# Shaping a minibinder against a bisphosphate nucleotidase

A tryptophan is the landmark of this site on a 3'(2'),5'-bisphosphate nucleotidase from Gammaproteobacteria. It sits beside an aspartate, next to a helical stretch rich in alanine. The binder is a three-helix protein of 70 residues.

Target sequence: MVGVRKQIQVRDARPPLVVISRSHADAELKEYLQQLGEHQTTSIGSSLKFCLVAEGQAQLYPRFGPTNIWDTAAGHAVAAAAGAHVHDWQGKPLDYTPRESFLNPGFRVSIY

Starting binder: MSNFLKTIKQFKKAIEGAPDKEFQKAFNEFANSALSVFRAAGGSLSEETRSALIELAIDFSKKTRKRMSQ

In silico complex, binder last:
């Protein structure tokens, strides 16, 4: 890579910073966080959550609530370019194959 | 870079056949998301990534105008 001008990339941190939705905590999120072990949290809205992971400020973004493909495509692409993994809760990469519904499954953006 | 391009290509393909109303919504929401990405990145995006996002936004704009003009 020539001339890195503070290019976006993921960063490992201990404890991990988990970015979550600002609007509410649901039972699935609370359970996930309880099982995760030591962590810190921050909350913001919108596609910014993908960017915090892509920039190395956060390490995890778990999402259990519904999203549509147009809510995630731009942030997903940036996070992936920065080295993050975007997988559903079955471990399959979140994808945008043609389909009847535009709803995404729940997913996790992570550096892991 | 290939993961970025794969994601964008899949997204474009997924909405290609959407009814005009859903296509307009997808365009508006993508544009808002892309603006959020640009603001959050603060100039940290690689030239390749920035160019690819701009090209996608232009492509969306052209397709939206074509549909609305029919």

All structures and outcomes here are computed, and none has been confirmed by experiment. Each variant is compared with the parent sequence, the best design up to that point. Mutations are always in the binder, and the residues they touch belong to the target.

## The hydrophobic center

Phe11 in binder helix 1 packs against target Ile69, Trp70, Ala73 and Tyr96, while Val37 in helix 2 covers Cys51, Ala74 and Val78. Should I expect Phe11Ser + Val37Leu to leave binding intact, or change it?

The prediction is a change for the worse, so the parent stays. No reliable pose emerges. Serine probably leaves a hollow where the ring sat, though leucine may share the blame.

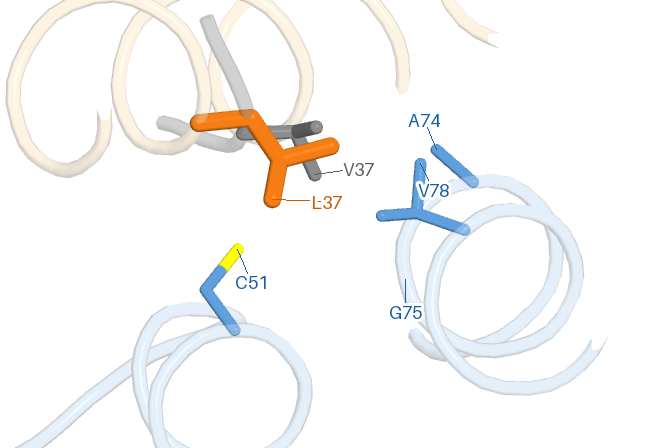
Val37Leu, overlaid on the parent's pose near target Cys51, Ala74 and Val78, with the old side chain gray, the new one orange and target residues blue. Throughout, dashed lines are the polar contacts of just the one model drawn; the description keeps to bonds found in a majority of the models.

Binder Ala26 rests on target Trp70, Val37 covers the Cys51 patch, loop residue Ser44 hydrogen-bonds backbone to backbone with Ile8, and Leu53 in helix 3 grazes Val78. Could Ala26Leu + Val37Ile + Ser44Gly + Leu53Ile weaken the interaction?

Yes, it likely does, and the variant is dropped. Its placement is again uncertain. Leucine might crowd Trp70, but no contacts are available to test that idea.

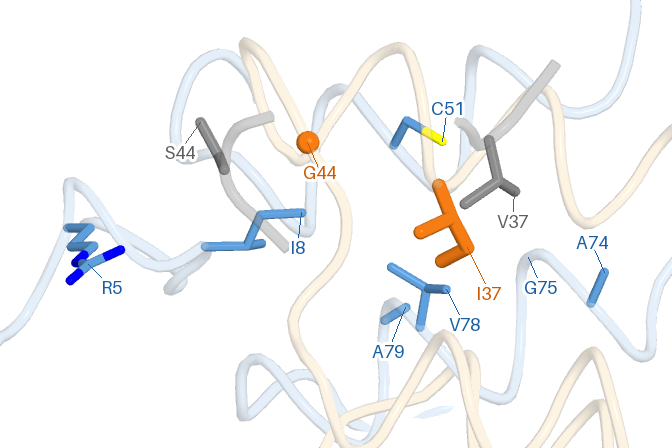
Val37Ile and Ser44Gly, overlaid on the parent's pose near target Ile8, Cys51 and Val78.

## Helix 2 and its neighbors

Along helix 2, Glu22 skims target Trp70 and Phe102, Ser33 hydrogen-bonds to Ser47, and Ser36 hardly reaches Ser47 and Leu48. Beyond them, Ser44 pairs with target Ile8. How does Glu22Leu + Ser33Asn + Ser36Glu + Ser44Gly stack up against the parent on binding?

Far ahead in the prediction, and it becomes the parent. Leu22 packs against Phe102, Glu36 hydrogen-bonds to target Ser46, and Gly44 keeps the backbone pairing. Asn33 holds Ser47 while also bonding to the backbone of Trp70 and Asp71. Its amide plausibly bridges a gap too wide for serine, although the mutations share the credit.

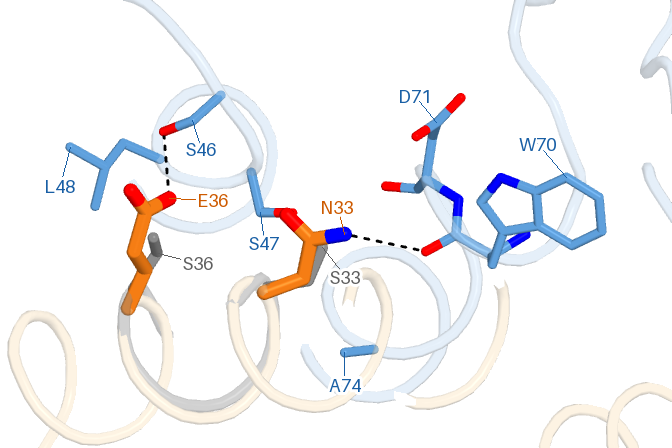
Ser33Asn and Ser36Glu beside target Ser46, Ser47, Trp70 and Asp71.

Binder Leu22 now meets target Phe102, and Ala34 brushes Ala74. In the binder's loop, Leu45 lies on Val78 and Ser46 grazes Gln7. Is Leu22Phe + Ala34Gly + Leu45Ile + Ser46Glu going to bind worse?

Yes, by prediction, and it is set aside. Phe22 adds Trp70, Glu46 settles against Gln7, and the other contacts persist, so they do not explain the loss. Glycine may destabilize helix 2.

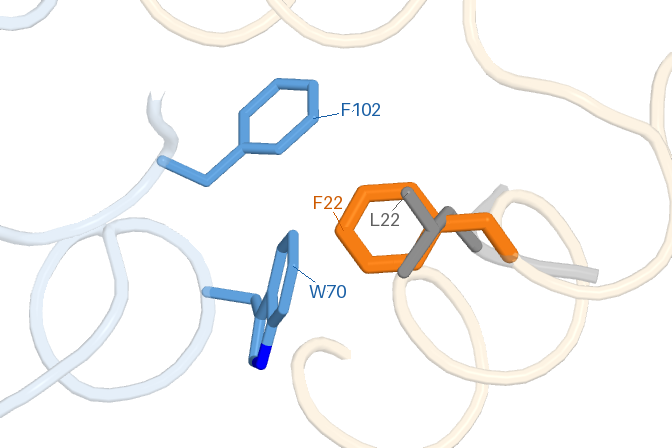
Leu22Phe next to target Trp70 and Phe102.

Binder Asn3 just reaches target Ala80, Phe11 sits among Ile69, Trp70, Ala73 and Tyr96, Lys25 leans on Trp70, and Val37 touches Cys51 and Val78. Should I expect Asn3Phe + Phe11Met + Lys25Glu + Val37Ile to change binding?

Yes, the computed change is much for the worse, and the parent stands. Phe3 packs on His76 and Ala80, and Ile37 adds Ala74, but neither Met11 nor Glu25 holds Trp70. Binder Phe4 also loses Ala81, and Gln10 its bond to the Tyr96 backbone. Uncovering the tryptophan and loosening helix 1 probably outweigh the gains.

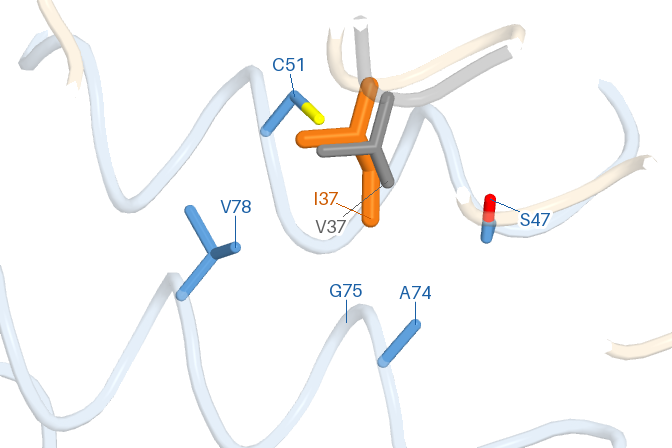
Val37Ile facing target Cys51, Ala74 and Val78.

Binder Asn33 links target Ser47 to the Trp70 and Asp71 backbone, and Ala40 touches Cys51. Could Asn33Ser + Ala40Ser weaken the interaction?

Yes, it is expected to, so neither mutation is kept. Ser40 gains a hydrogen bond to Glu55, but Ser33 reaches only Ser47. This suggests that the backbone bridge is worth more than the new bond.

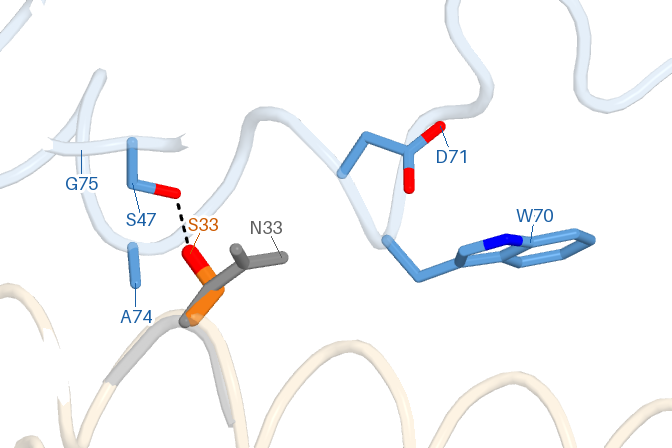
Asn33Ser among target Ser47, Trp70 and Asp71.

Binder Phe30 lies over target Ala74, and Leu45 over Val78. How does Phe30Lys + Leu45Ile compare with the parent?

Its predicted binding falls far behind, with no dependable pose, and it is discarded. Ile45 kept its contact in an earlier variant, so suspicion falls on lysine, which would bring a charge onto a nonpolar surface.

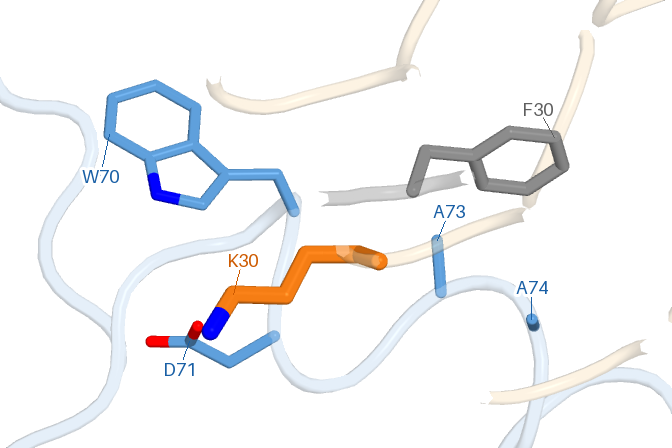
Phe30Lys, overlaid on the parent's pose near target Trp70, Ala73 and Ala74.

## Around the tryptophan and aspartate

Binder Glu29 packs against target Trp70 but lies close to the like charge of Asp71, while binder Ser46 skims Gln7. Is Glu29Phe + Ser46Arg going to bind worse?

Yes, the modelled binding is weaker, and the parent remains. Phe29 packs on Trp70 and Arg46 on Gln7, while binder Lys25 loses Trp70. Removing the repulsion is apparently not enough in this pair, perhaps because a ring offers Asp71 no polar partner.

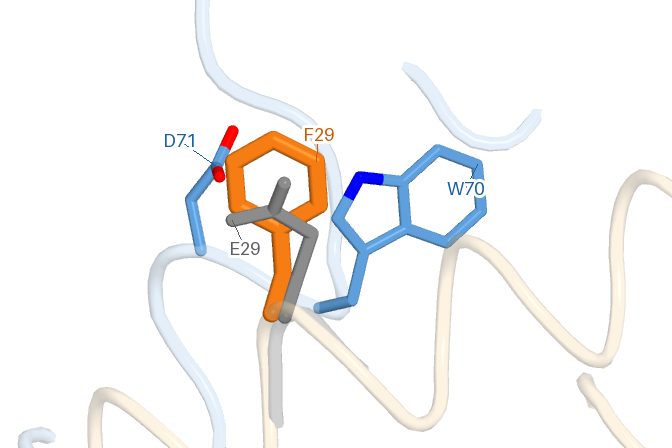
Glu29Phe beside target Trp70 and Asp71.

Ala14 in helix 1 lightly touches target Ile69 and the loop carrying Tyr96 and Pro98, and Glu29 still sits on Trp70 near Asp71. Should I expect Ala14Ser + Glu29Ser to leave binding intact, or change it?

The prediction is a change for the better, making this the new parent. Ser14 hydrogen-bonds to the Tyr96 backbone and packs against Pro98. Ser29 stays on Trp70 and bonds to its backbone and to Asp71. Binder Gln10 gains contact with Asp95, while Lys25 leaves Trp70. Small hydroxyl groups seem to suit these close quarters, with Ser29 turning a repulsion into a hydrogen bond.

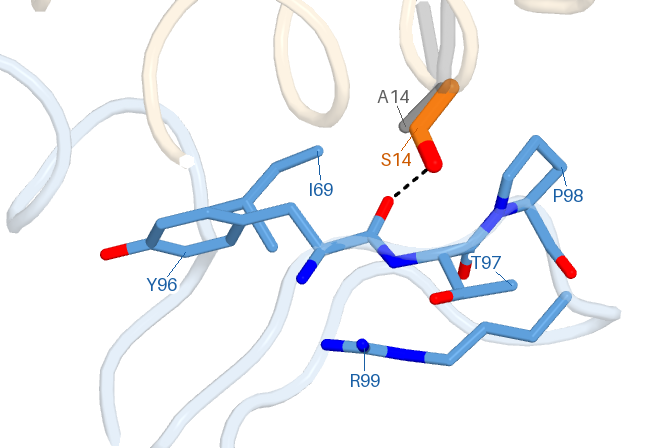
Ala14Ser near target Ile69, Tyr96 and Pro98.

## The end of helix 2

Binder Val37 touches target Cys51 and Val78, and Ala41 makes a backbone hydrogen bond to Arg5. Could Val37Ile + Ala41Leu weaken the interaction?

Unlikely: it is predicted to strengthen it, and both mutations are carried forward. Ile37 adds Ser47 and Ala74, while Leu41 keeps the Arg5 bond and packs on Cys51 and Glu55. Binder Gln10 now hydrogen-bonds to Asp95, though Ala18 and Leu22 shed some packing. The larger side chains probably fill spare room around Cys51. Ile37 also appeared in losing variants, so its value may depend on its companions.

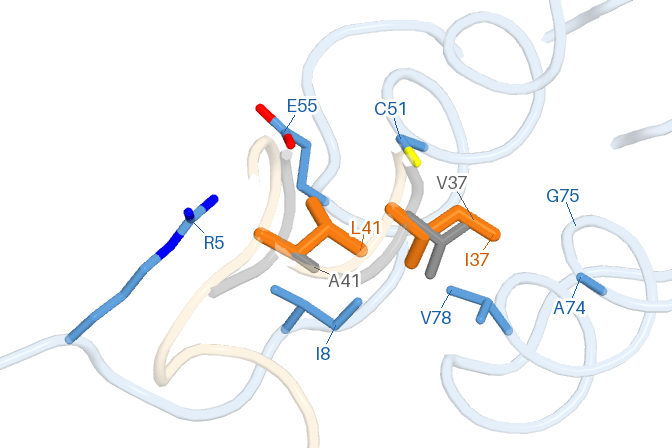
Val37Ile and Ala41Leu around target Arg5, Cys51, Glu55 and Val78.

Binder Ala40 grazes target Arg5 and Leu48, next to Leu41 on Arg5, Cys51 and Glu55. How does Ala40Lys + Leu41Lys stack up against the parent?

Far behind in predicted binding, so it goes no further. Both lysines pack on Leu48, and Lys41 forms a salt bridge with Glu55. However, the binder shifts, losing the Arg5 bond and links to Ser47, Asp95 and Pro98. One ion pair seemingly cannot pay for that displacement.

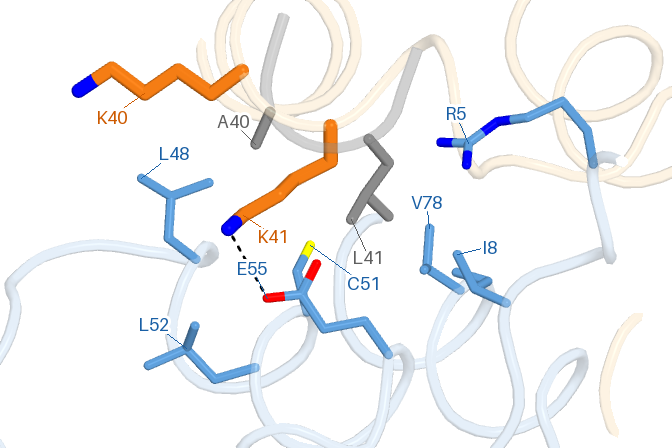
Ala40Lys and Leu41Lys near target Arg5, Leu48, Cys51 and Glu55.

Binder Glu36 hydrogen-bonds to target Ser46 and the Ser47 backbone and packs on Leu48, which Ala40 only brushes. Is Glu36Ile + Ala40Val going to bind worse?

Yes, according to the prediction, and the parent is retained. Both new residues pack on Leu48, and Val40 makes a backbone bond to Arg5. Isoleucine cannot hydrogen-bond to the serines, which is the likely cost.

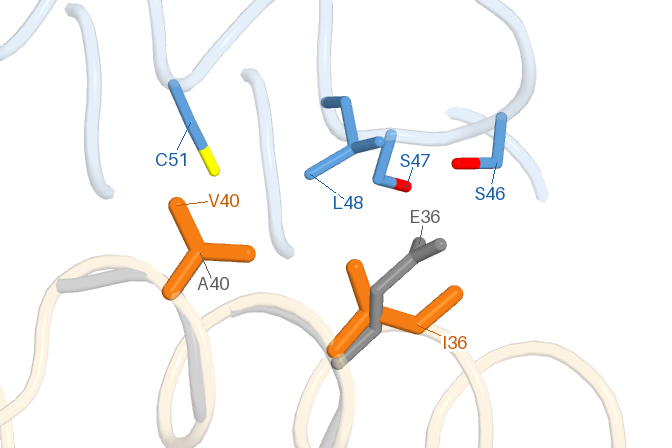
Glu36Ile and Ala40Val beside target Ser46, Ser47 and Leu48.

## The target's loop and polar edge

Binder Gln10 hydrogen-bonds to target Asp95, Thr97 and the Tyr96 backbone, which Ser14 also binds. Asn33 bridges Ser47 to Trp70 and Asp71, and Ala40 skims Arg5 and Leu48. Should I expect Gln10Lys + Ser14Trp + Asn33Ile + Ala40Gly to change binding?

Yes, much for the worse in the prediction, and it is rejected. No trustworthy pose is found. Disrupting polar anchors on both helices is a plausible cause, and tryptophan may not fit where serine did.

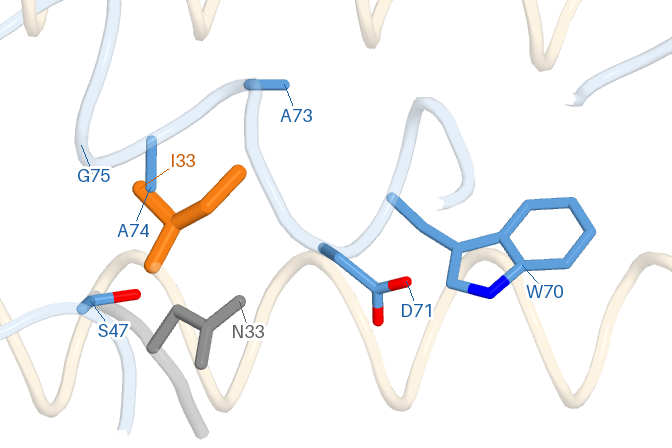
Asn33Ile, overlaid on the parent's pose near target Ser47, Trp70 and Asp71.

Ala18, in the loop after binder helix 1, hardly touches target Phe102, and Ala40 has only glancing contact with Arg5 and Leu48. Could Ala18Leu + Ala40Tyr weaken the interaction?

Yes, it likely does, and the parent holds. Leu18 packs on Phe102, and Tyr40 spreads over Leu48, Cys51, Leu52 and Glu55, hydrogen-bonding to the last. Yet binder Gln10 loses its Asp95 bond, Ser14 leaves Pro98 and Leu22 leaves Phe102. The added bulk may disturb the fit against the target's loop.

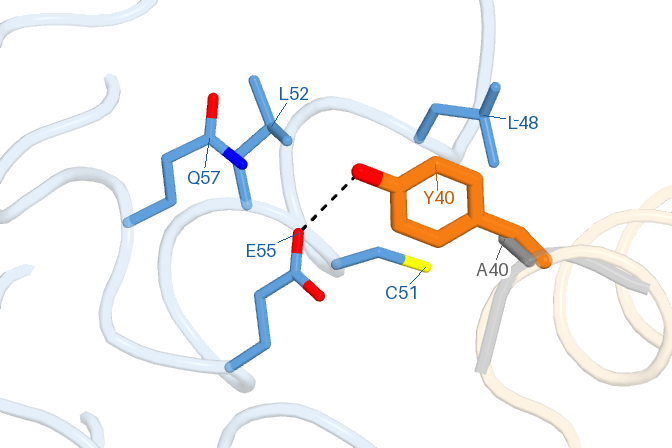
Ala40Tyr against target Leu48, Cys51, Leu52 and Glu55.

Binder Asn33 bonds to target Ser47 and the Trp70 and Asp71 backbone, while Ile37 covers Ser47, Cys51, Ala74 and Val78. How does Asn33Asp + Ile37Val fare against the parent?

It trails in computed binding and is not adopted. Asp33 merely packs on Ser47, and Val37 gives up Ser47 and Ala74. Aspartate has asparagine's shape but lacks its hydrogen-bond donor and brings negative charge near Asp71, which probably adds to the cost of thinner packing.

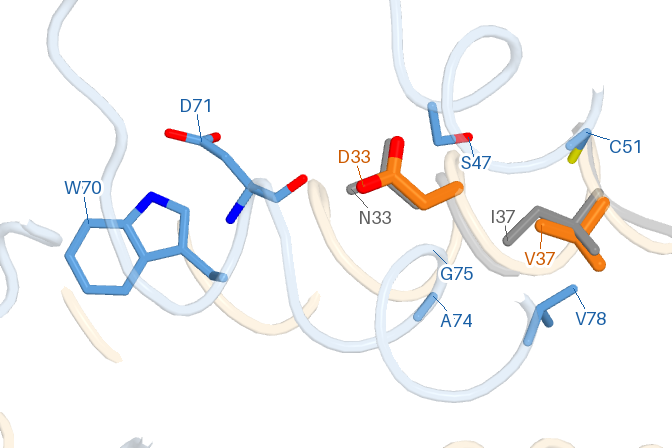
Asn33Asp and Ile37Val among target Ser47, Cys51, Asp71 and Ala74.

Binder Phe11 packs against target Ile69, Trp70 and Ala73, and Glu36 engages Ser46, Ser47 and Leu48. Is Phe11Leu + Glu36Lys going to bind worse?

Yes, it is predicted to, leaving the parent in place. Leu11 keeps the same partners, but Lys36 only rests on target Ser46, without hydrogen bonds. Binder Gln10 also loses its bonds to Asp95 and Thr97. Lysine cannot accept hydrogen bonds as glutamate does, and the smaller leucine may seat helix 1 differently.

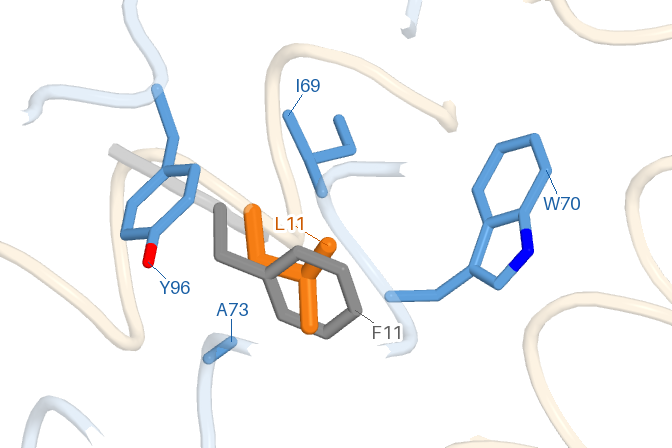
Phe11Leu among target Ile69, Trp70, Ala73 and Tyr96.

Binder Asn33 and Glu36 hydrogen-bond around target Ser47, binder Ser46 lies against Gln7, and Leu53 touches Ala74. Should I expect Asn33Tyr + Glu36Gln + Ser46Thr + Leu53Met to leave binding intact?

No, the prediction is much worse, and the variant is dropped. Tyr33 packs on Ser47 and Asp71 without hydrogen-bonding, and Gln36 keeps only the bond to target Ser46. Thr46 stays on Gln7, Met53 moves to Val78, and binder Gln10 loses its Asp95 and Thr97 bonds. Tyrosine is probably too large to fit asparagine's polar niche.

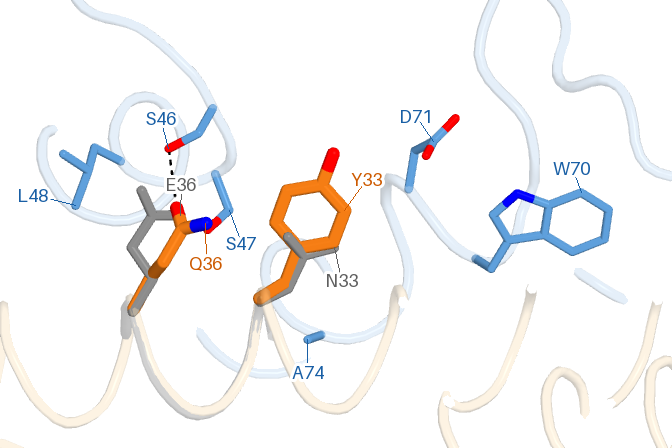
Asn33Tyr and Glu36Gln near target Ser46, Ser47, Trp70 and Asp71.

## What this target wants

The best design carries Ala14Ser + Glu22Leu + Glu29Ser + Ser33Asn + Ser36Glu + Val37Ile + Ala41Leu + Ser44Gly. It has a confidently modelled interface and is predicted to bind far better than the starting binder.

Final binder: MSNFLKTIKQFKKSIEGAPDKLFQKAFNSFANNALEIFRALGGGLSEETRSALIELAIDFSKKTRKRMSQ

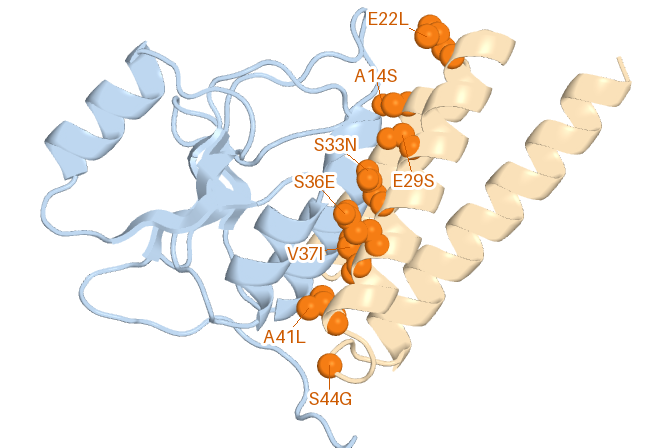
The whole final complex, with the target pale blue, the binder pale orange and side chains that differ from the start shown as orange spheres.

No mutation is tried alone, so each preference is an inference. The predictions favor a hydrophobic center, with binder Phe11 against target Ile69 and Trp70, Phe30 over Ala74, and Ile37 and Leu41 around Cys51. At the edge, binder Leu22 gives target Phe102 a nonpolar partner.

Around that center they favor hydrogen-bonding side chains of the right reach. Binder Asn33 bridges target Ser47 to the Trp70 and Asp71 backbone, and Glu36 meets target Ser46 and Ser47. Binder Gln10 and Ser14 hold the Tyr96 loop, while a small, neutral Ser29 suits the space beside Asp71.

The predictions disfavor negative charge near target Asp71, lysine on the hydrophobic patches, and replacing binder Phe11, Asn33 or Glu36. Binder position 40 is best left as alanine, since every variant that changes it falls behind. Extra contact at one spot is not favored when it costs hydrogen bonds elsewhere.